Designing an antibody against an archaeal molybdopterin synthase sulfur carrier subunit

The target is the molybdopterin synthase sulfur carrier subunit from Archaea: MRVTVRFFAVYRDIAGGKEQQIEFDAHASVETLLEALFRRSPRLRQEIVDDDGNLREYVGVLANGRHVRDLKGLPTPLADGDVVSLFPPVAGGTP

The starting antibody Fv, with heavy (H:) and light (L:) chains each numbered sequentially: VH: QVQLVQSGAEVKKPGASVKVSCKASGYTDDDYYIHWVRQAPGQRLEWMGDILFDLGWTGYNQKFKGRVTITRDTSASTAYMELSSLRSEDTAVYYCARGYDGDDISWGQGTLVTVSS VL: DIVMTQSPLSLPVTPGEPASISCRSRQSLLYSEEFLLLAWYLQKPGQSPQLLIYKASNRSSGVPDRFSGSGSGTDFTLKISRVEAEDVGVYYCFQSLTLPATFGGGTKLEIK

This is the structural model for those sequences.
């Protein structure tokens, strides 16, 4: 299965682009997606999760347009073709 | 090239609300931020908040503590900023801006809001 | 809020001469050990602001190369190698590292 991750604001600079495709053998969650992402872009880890692995309160993590806090949080299951959008708790770049 | 056109000047009394519109022209298939920035006479620019236009996700300057509401109408390519419980110190030019670090930067022409008793 | 302090507040310059504007933030603007989230704007009389410099040293598209930005951590400088009449206006530094984003107090550049 394949999930698209979209980056916004300064996350685009850290990730080196506007999006990535991440593939999984069988099952994926927001948590396993983020773990795969952090292996590719290690500098994102400290920006998105705390030392305990919990989402930082103000980070935007949207699965198919809905914030994961309104879903199951990090365990939220993902399906083939899903889109996850990540954006930081800073202003959305320089206007 | 993207252009932003704002609604016209407004005169309000203290305690009223104002809703400023910001219409974007030009097409993009990428989501983008619209920022709201104001400038009181003789004062510095002040960032009020932003919205990630298609997703509708907002960020606010807590100085305004729920007096500001940023919305959008995706079908009209228009963002809105509403400021409630107006005070005389809210007299300012209100700008919208679309941009992302040196790429696709555009500012609206500004909207003068005058709050007088 | 990150306080941004500019100096000088007023900068009269003879055309053709260089100008230098300082911006100091009370906190480091370094993001992820790499990106300085500091920008410079010019607001010409009666106009909307326009972006000159982003990430401390990158010129926005269309900005003449006589404009340059530099800095580290908390101390930033905008330089104009040769001031022209069209450069008149108020210069603002701006940080986007934290919410709320904040502007400096402005430096008014004038031709003397």

Every structure and binding outcome here comes from computation, and none has been measured.

Trial 1 makes H:D31R in CDR-H1, and the predicted outcome is a loss of binding. The aspartate rests against target F8. Arginine keeps that contact and forms a salt bridge with target E19, but it also brings its positive charge near target R6, while H:D30 loses its salt bridge to target K18. Repulsion and the lost pairing may outweigh the new one.

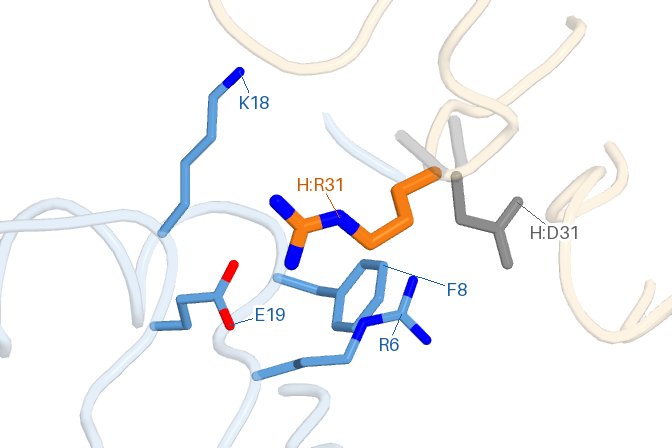
H:D31R beside target R6, F8, K18 and E19, with the old side chain gray, the new one orange and target residues blue. In every panel, a dashed line is a polar contact in that particular model; the description keeps to bonds found in a majority of the models.

Trial 2 combines H:I105V + L:L99I, and as a result predicted affinity is neither gained nor lost. H:105 in CDR-H3 still lies against target P95, and L:99 in CDR-L3 against target V90, while H:Y33 adds a contact with target G93. Both substitutions exchange one branched hydrocarbon for another, which seems to serve these nonpolar partners equally well.

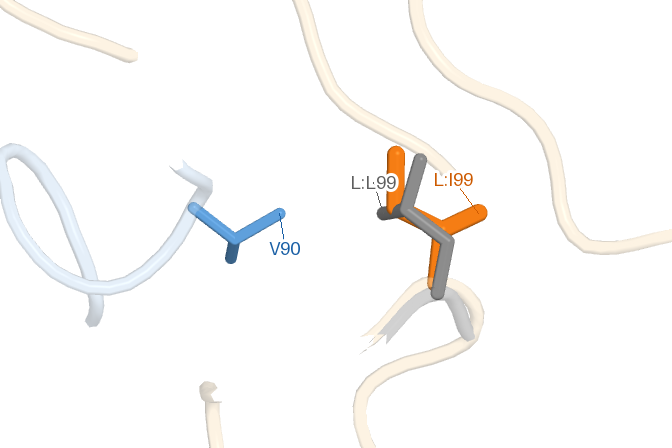
L:L99I near target V90, with the old binder overlaid on the new pose.

Trial 3 tests H:Y33L + L:F35W, which is predicted to bind far worse than the best design so far. Originally H:Y33 in CDR-H1 covers target G92, and L:F35 in CDR-L1 meets target D13 and I14. The variant cannot be placed reliably on the target, so its contacts offer no explanation. Either the lost tyrosine ring or the bulkier tryptophan could be responsible, or both.

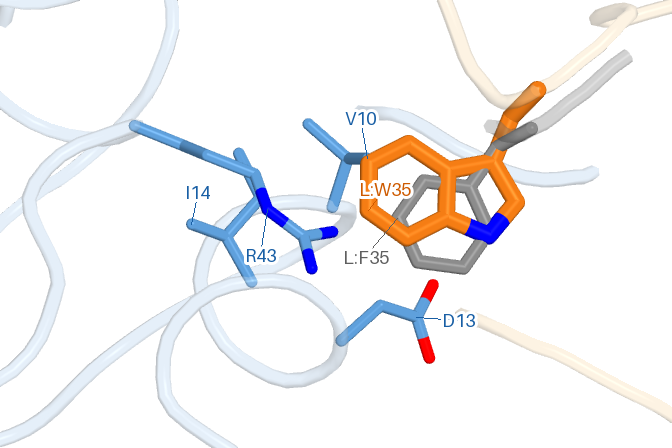
L:F35W with target V10, D13, I14 and R43.

Trial 4 evaluates L:L99M, and the computed verdict is neutral. Leucine sits against target V90, whereas the flexible, unbranched methionine only brushes target P89, V90 and A91. Loosening this contact has no apparent cost, which suggests that it contributes little in this design.

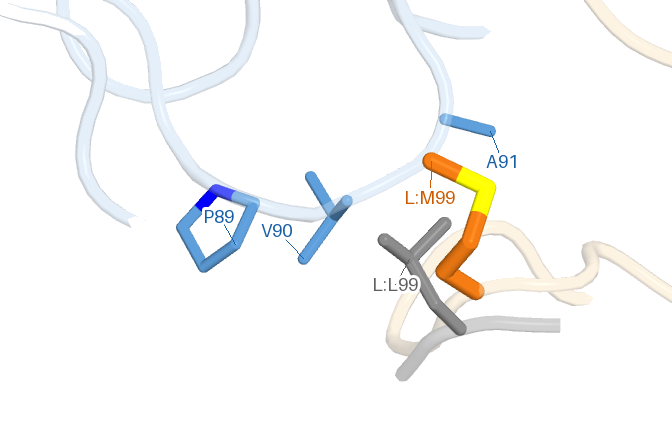
L:L99M beside target P89, V90 and A91.

In trial 5, the modelled complex carrying L:A101L appears less stable than the best design so far. This CDR-L3 alanine just grazes target A91. Leucine finds no lasting partner, and the binder changes position, with H:Y33 now meeting target A91. There may be too little room here for a larger side chain.

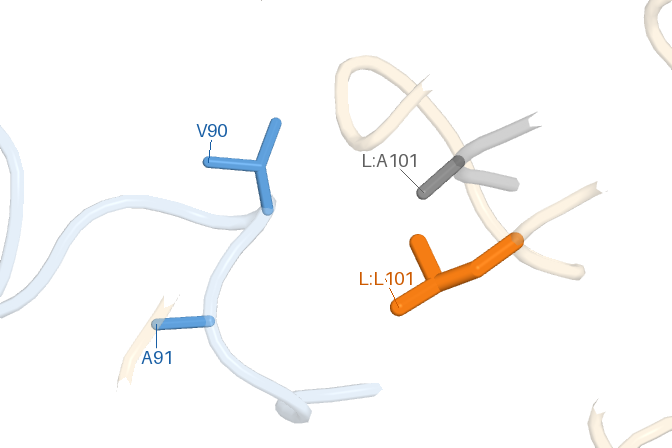
L:A101L near target V90 and A91.

The trial 6 variant, L:Y31G + L:A39G, is expected to bind less tightly than the best design so far. In CDR-L1, L:Y31 lies against target V10 and E47 and hydrogen bonds to the latter, while L:A39 lightly touches target T94. Neither glycine holds a contact, and the binder moves. New salt bridges from H:D29 and H:D54 to target K18 and R6 appear, as H:D30 loses its own to K18. Lost contact surface and a floppier loop are plausible causes, though the substitutions cannot be separated.

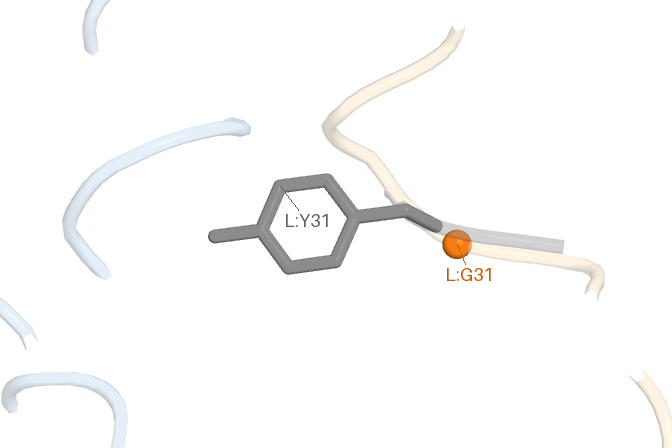
L:Y31G with the old binder overlaid on the new pose and no target residue near enough to show.

Trial 7 makes L:F35D, and the predicted outcome is no real change in binding. The ring's contacts with target D13 and I14 disappear, and the new carboxylate sits near the similarly charged target E47. H:D30 and H:D31 also lose contacts with target K18 and F8. However, L:S32 now meets target Q46 and makes a backbone hydrogen bond to it, which may compensate. The phenylalanine seems dispensable here.

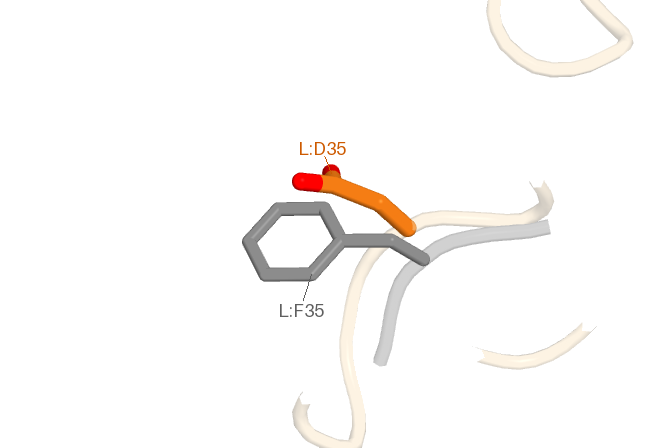
L:F35D with the old binder overlaid on the new pose and no target residue in range.

Trial 8 introduces H:L52I in CDR-H2, and as a result predicted affinity rises. Both side chains nestle against target F8 and F87, an aromatic patch on the target's strands. Nearby, H:D54 gains a salt bridge with target R6, while H:Y33 and H:Y100 gain contacts with target A9 and D13. Isoleucine branches closer to the backbone, and that shape may seat the surrounding loops better. H:L52I is carried forward.

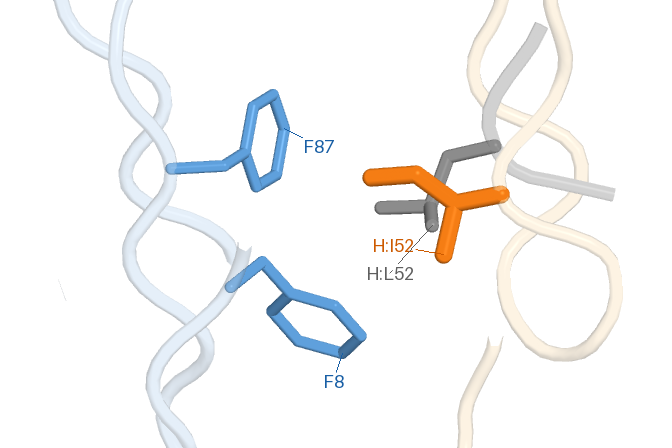
H:L52I against target F8 and F87.

Trial 9 tests L:F35Y, which is predicted to bind worse than the best design so far. Phenylalanine at this stage contacts only target D13. Tyrosine adds target V10 and I14 and hydrogen bonds to the D13 backbone. Yet H:Y100 loses its hydrogen bonds to target A9 and D13, along with its packing against A9. A local gain can apparently cost more in another loop than it earns.

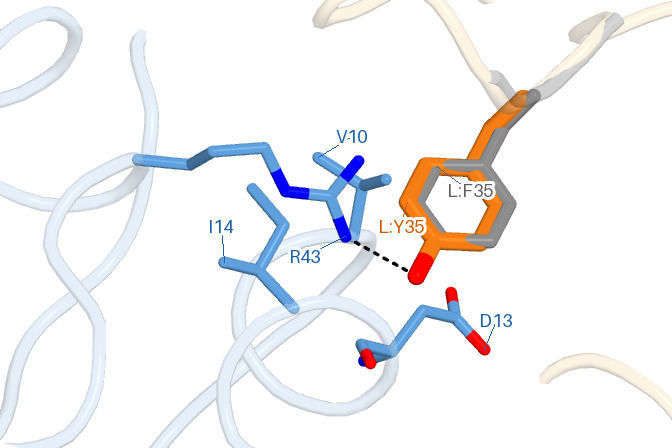
L:F35Y with target V10, D13, I14 and R43.

Trial 10 evaluates H:D30Y in CDR-H1, and the computed call is neutral. Although the aspartate pairs with target R12 and K18 in the starting design, it has no persistent partner in the best design so far. Tyrosine finds none either, which likely explains why so large a chemical change matters so little.

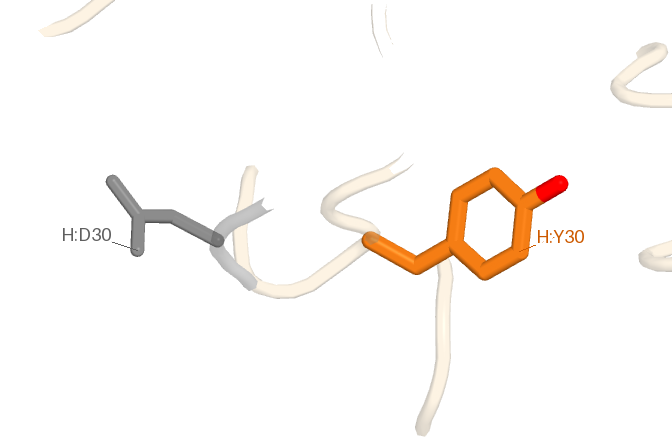
H:D30Y with the old binder overlaid on the new pose and no target residue near enough to show.

In trial 11, the modelled complex carrying L:L37D appears less stable than the best design so far. Both residues at this CDR-L1 position only skim target V10. Heavy-chain contacts rearrange: H:Y33 gains a hydrogen bond to the target A9 backbone, but H:H35 loses its contact with target P95 and H:L55 with target L62. A carboxylate beside a valine may give up water without finding a polar partner in return.

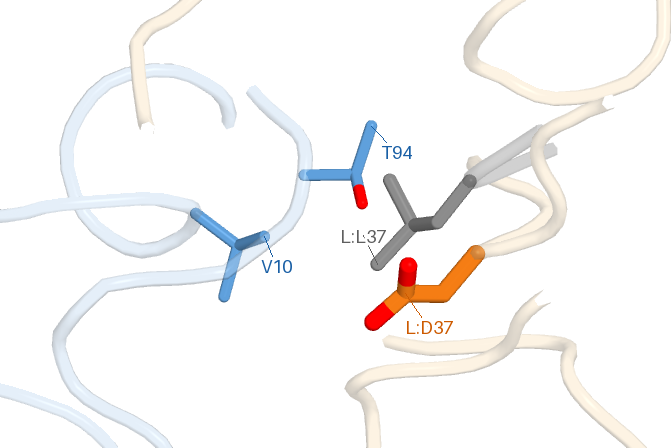
L:L37D near target V10 and T94.

The trial 12 variant, L:L99I, is expected to bind as well as the best design so far. Leucine now spans target P89, V90 and A91, and isoleucine keeps the first two. L:S96 gains a backbone hydrogen bond with target A91, while H:Y33 loses contact with target F8. These small exchanges seem to cancel.

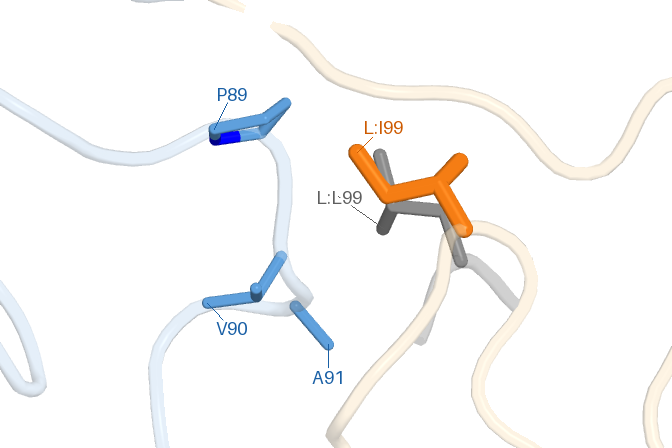
L:L99I beside target P89, V90 and A91.

Trial 13 makes L:Y31I, and the predicted outcome is a gain in binding. Tyrosine's contact with target V10 and hydrogen bond to target E47 give way to isoleucine resting against target Q46 and E47. Elsewhere, H:Y33, H:H35 and H:D50 gain hydrogen bonds to the backbone of target A9, G93 and A91 respectively, although a few other contacts go. A compact side chain may let the heavy chain settle better while retaining contact that glycine could not provide. L:Y31I joins H:L52I.

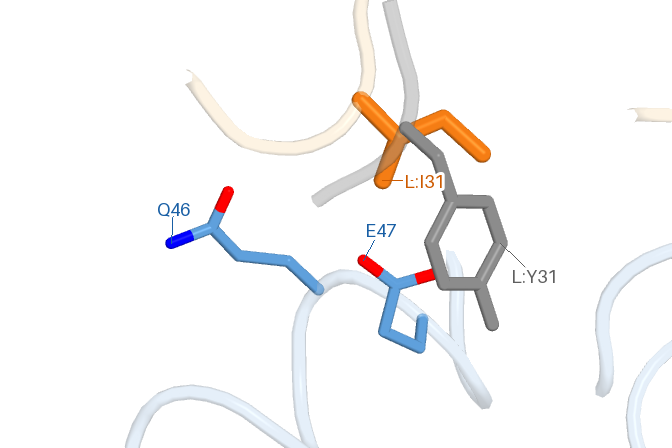
L:Y31I near target Q46 and E47, with the old binder overlaid on the new pose.

Trial 14 combines H:Y100K + L:Y54H, and as a result predicted affinity increases. H:Y100 in CDR-H3 hydrogen bonds with target A9, D13, G92 and T94. Lysine gives these up and lies near the positive target K18, while framework position L:54 grazes target T94 before and after. Those contacts do not explain the gain. It may instead come from H:D101 forming a salt bridge with target R12, and L:I31 reaching target V10 and I14. Neither substitution can be credited alone, and both are kept.

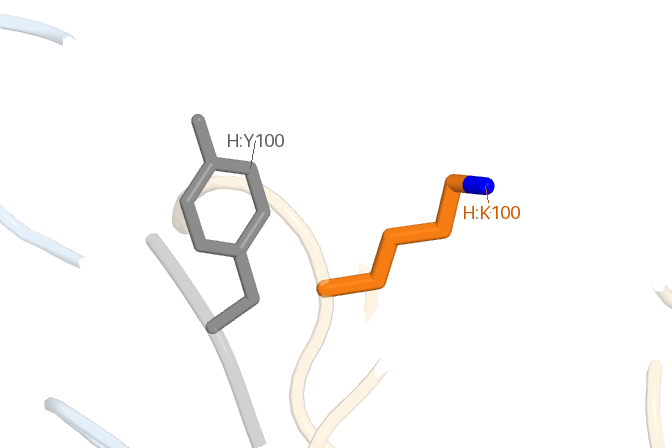
H:Y100K with the old binder overlaid on the new pose and no target residue in range.

Trial 15 tests H:G99D in CDR-H3, which is predicted to bind far worse than the best design so far. Glycine sits at the edge of contact with target T94, and aspartate makes no stable contact. H:Y33 loses its hydrogen bond to the target A9 backbone, and both its contact with target G92 and the hydrogen bond from H:H35 to that residue vanish. A charged side chain here may disturb the space that holds the target's C-terminal tail.

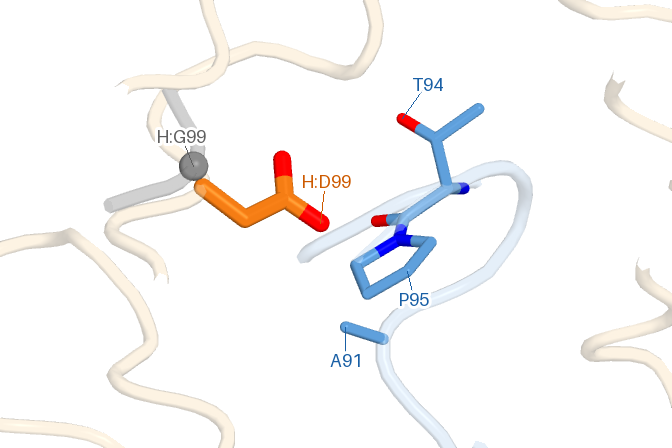
H:G99D with target A91, T94 and P95.

Trial 16 evaluates L:L99I in this newer background, and the computed verdict is unfavorable. Leucine now leans on target Y58. Isoleucine keeps that contact and adds target P89, and L:S96 gains one with target G93, so the contacts do not account for the loss. The same substitution is predicted to be neutral in trial 12, which suggests that its effect depends on the surrounding design.

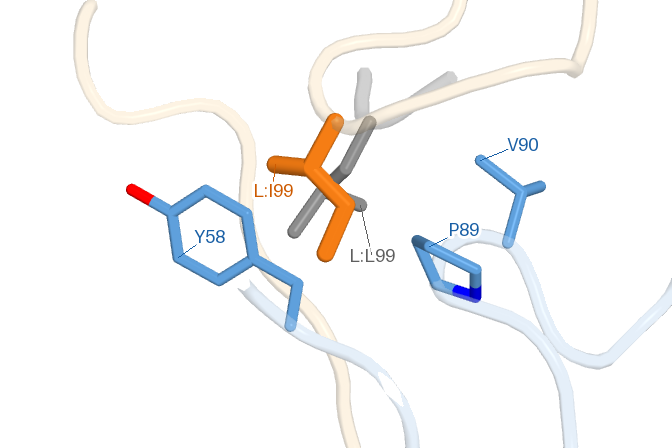
L:L99I beside target Y58, P89 and V90.

In trial 17, the modelled complex carrying H:G102S appears far less stable than the best design so far. This CDR-H3 glycine only brushes target T94, and serine makes a backbone hydrogen bond with it. However, H:D101 loses its salt bridge to target R12, and L:I31 leaves target V10 and I14, undoing contacts gained in trial 14. Glycine may allow a loop shape that serine resists.

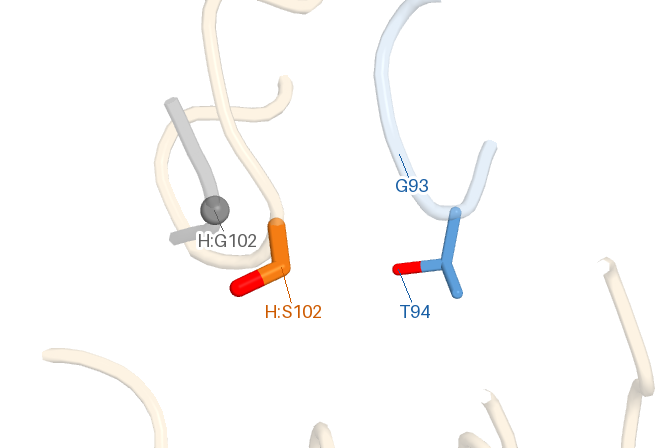
H:G102S near target G93 and T94, with the old binder overlaid on the new pose.

The best design overall comes from trial 14 and carries H:L52I + H:Y100K + L:Y31I + L:Y54H. It has a confidently modelled interface and is predicted to bind far better than the start.

Its sequence is: VH: QVQLVQSGAEVKKPGASVKVSCKASGYTDDDYYIHWVRQAPGQRLEWMGDIIFDLGWTGYNQKFKGRVTITRDTSASTAYMELSSLRSEDTAVYYCARGKDGDDISWGQGTLVTVSS VL: DIVMTQSPLSLPVTPGEPASISCRSRQSLLISEEFLLLAWYLQKPGQSPQLLIHKASNRSSGVPDRFSGSGSGTDFTLKISRVEAEDVGVYYCFQSLTLPATFGGGTKLEIK

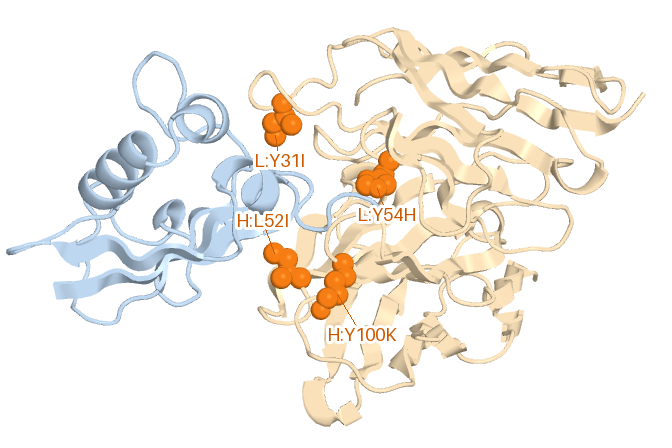
The whole final complex, with the target pale blue, the binder pale orange and side chains that differ from the start as orange spheres.

For this target, the predictions favor a binder that holds the tail from V90 to P95 largely through its backbone. H:H35, H:D50 and L:Y41 supply hydrogen bonds, while H:Y33, H:I105 and L:F94 provide nonpolar surface. The target's aromatic patch at F8 and F87 suits hydrophobic side chains, with isoleucine favored over leucine at H:52 and support from H:L55 and H:W57. On the helical side, isoleucine is favored at L:31, against target V10, I14 and E47.

Complementary charges complete the modelled interface: H:D31 and H:D101 face target R12 and K18, H:D54 faces R6, L:E34 faces R43, and L:K55 faces D13. The predictions also favor keeping glycine at H:99 and H:102, alanine at L:101 and, in the final design, leucine at L:99. They argue against arginine at H:31, aspartate at L:37 and tyrosine at L:35, and against additions that make a local contact while loosening the hold elsewhere.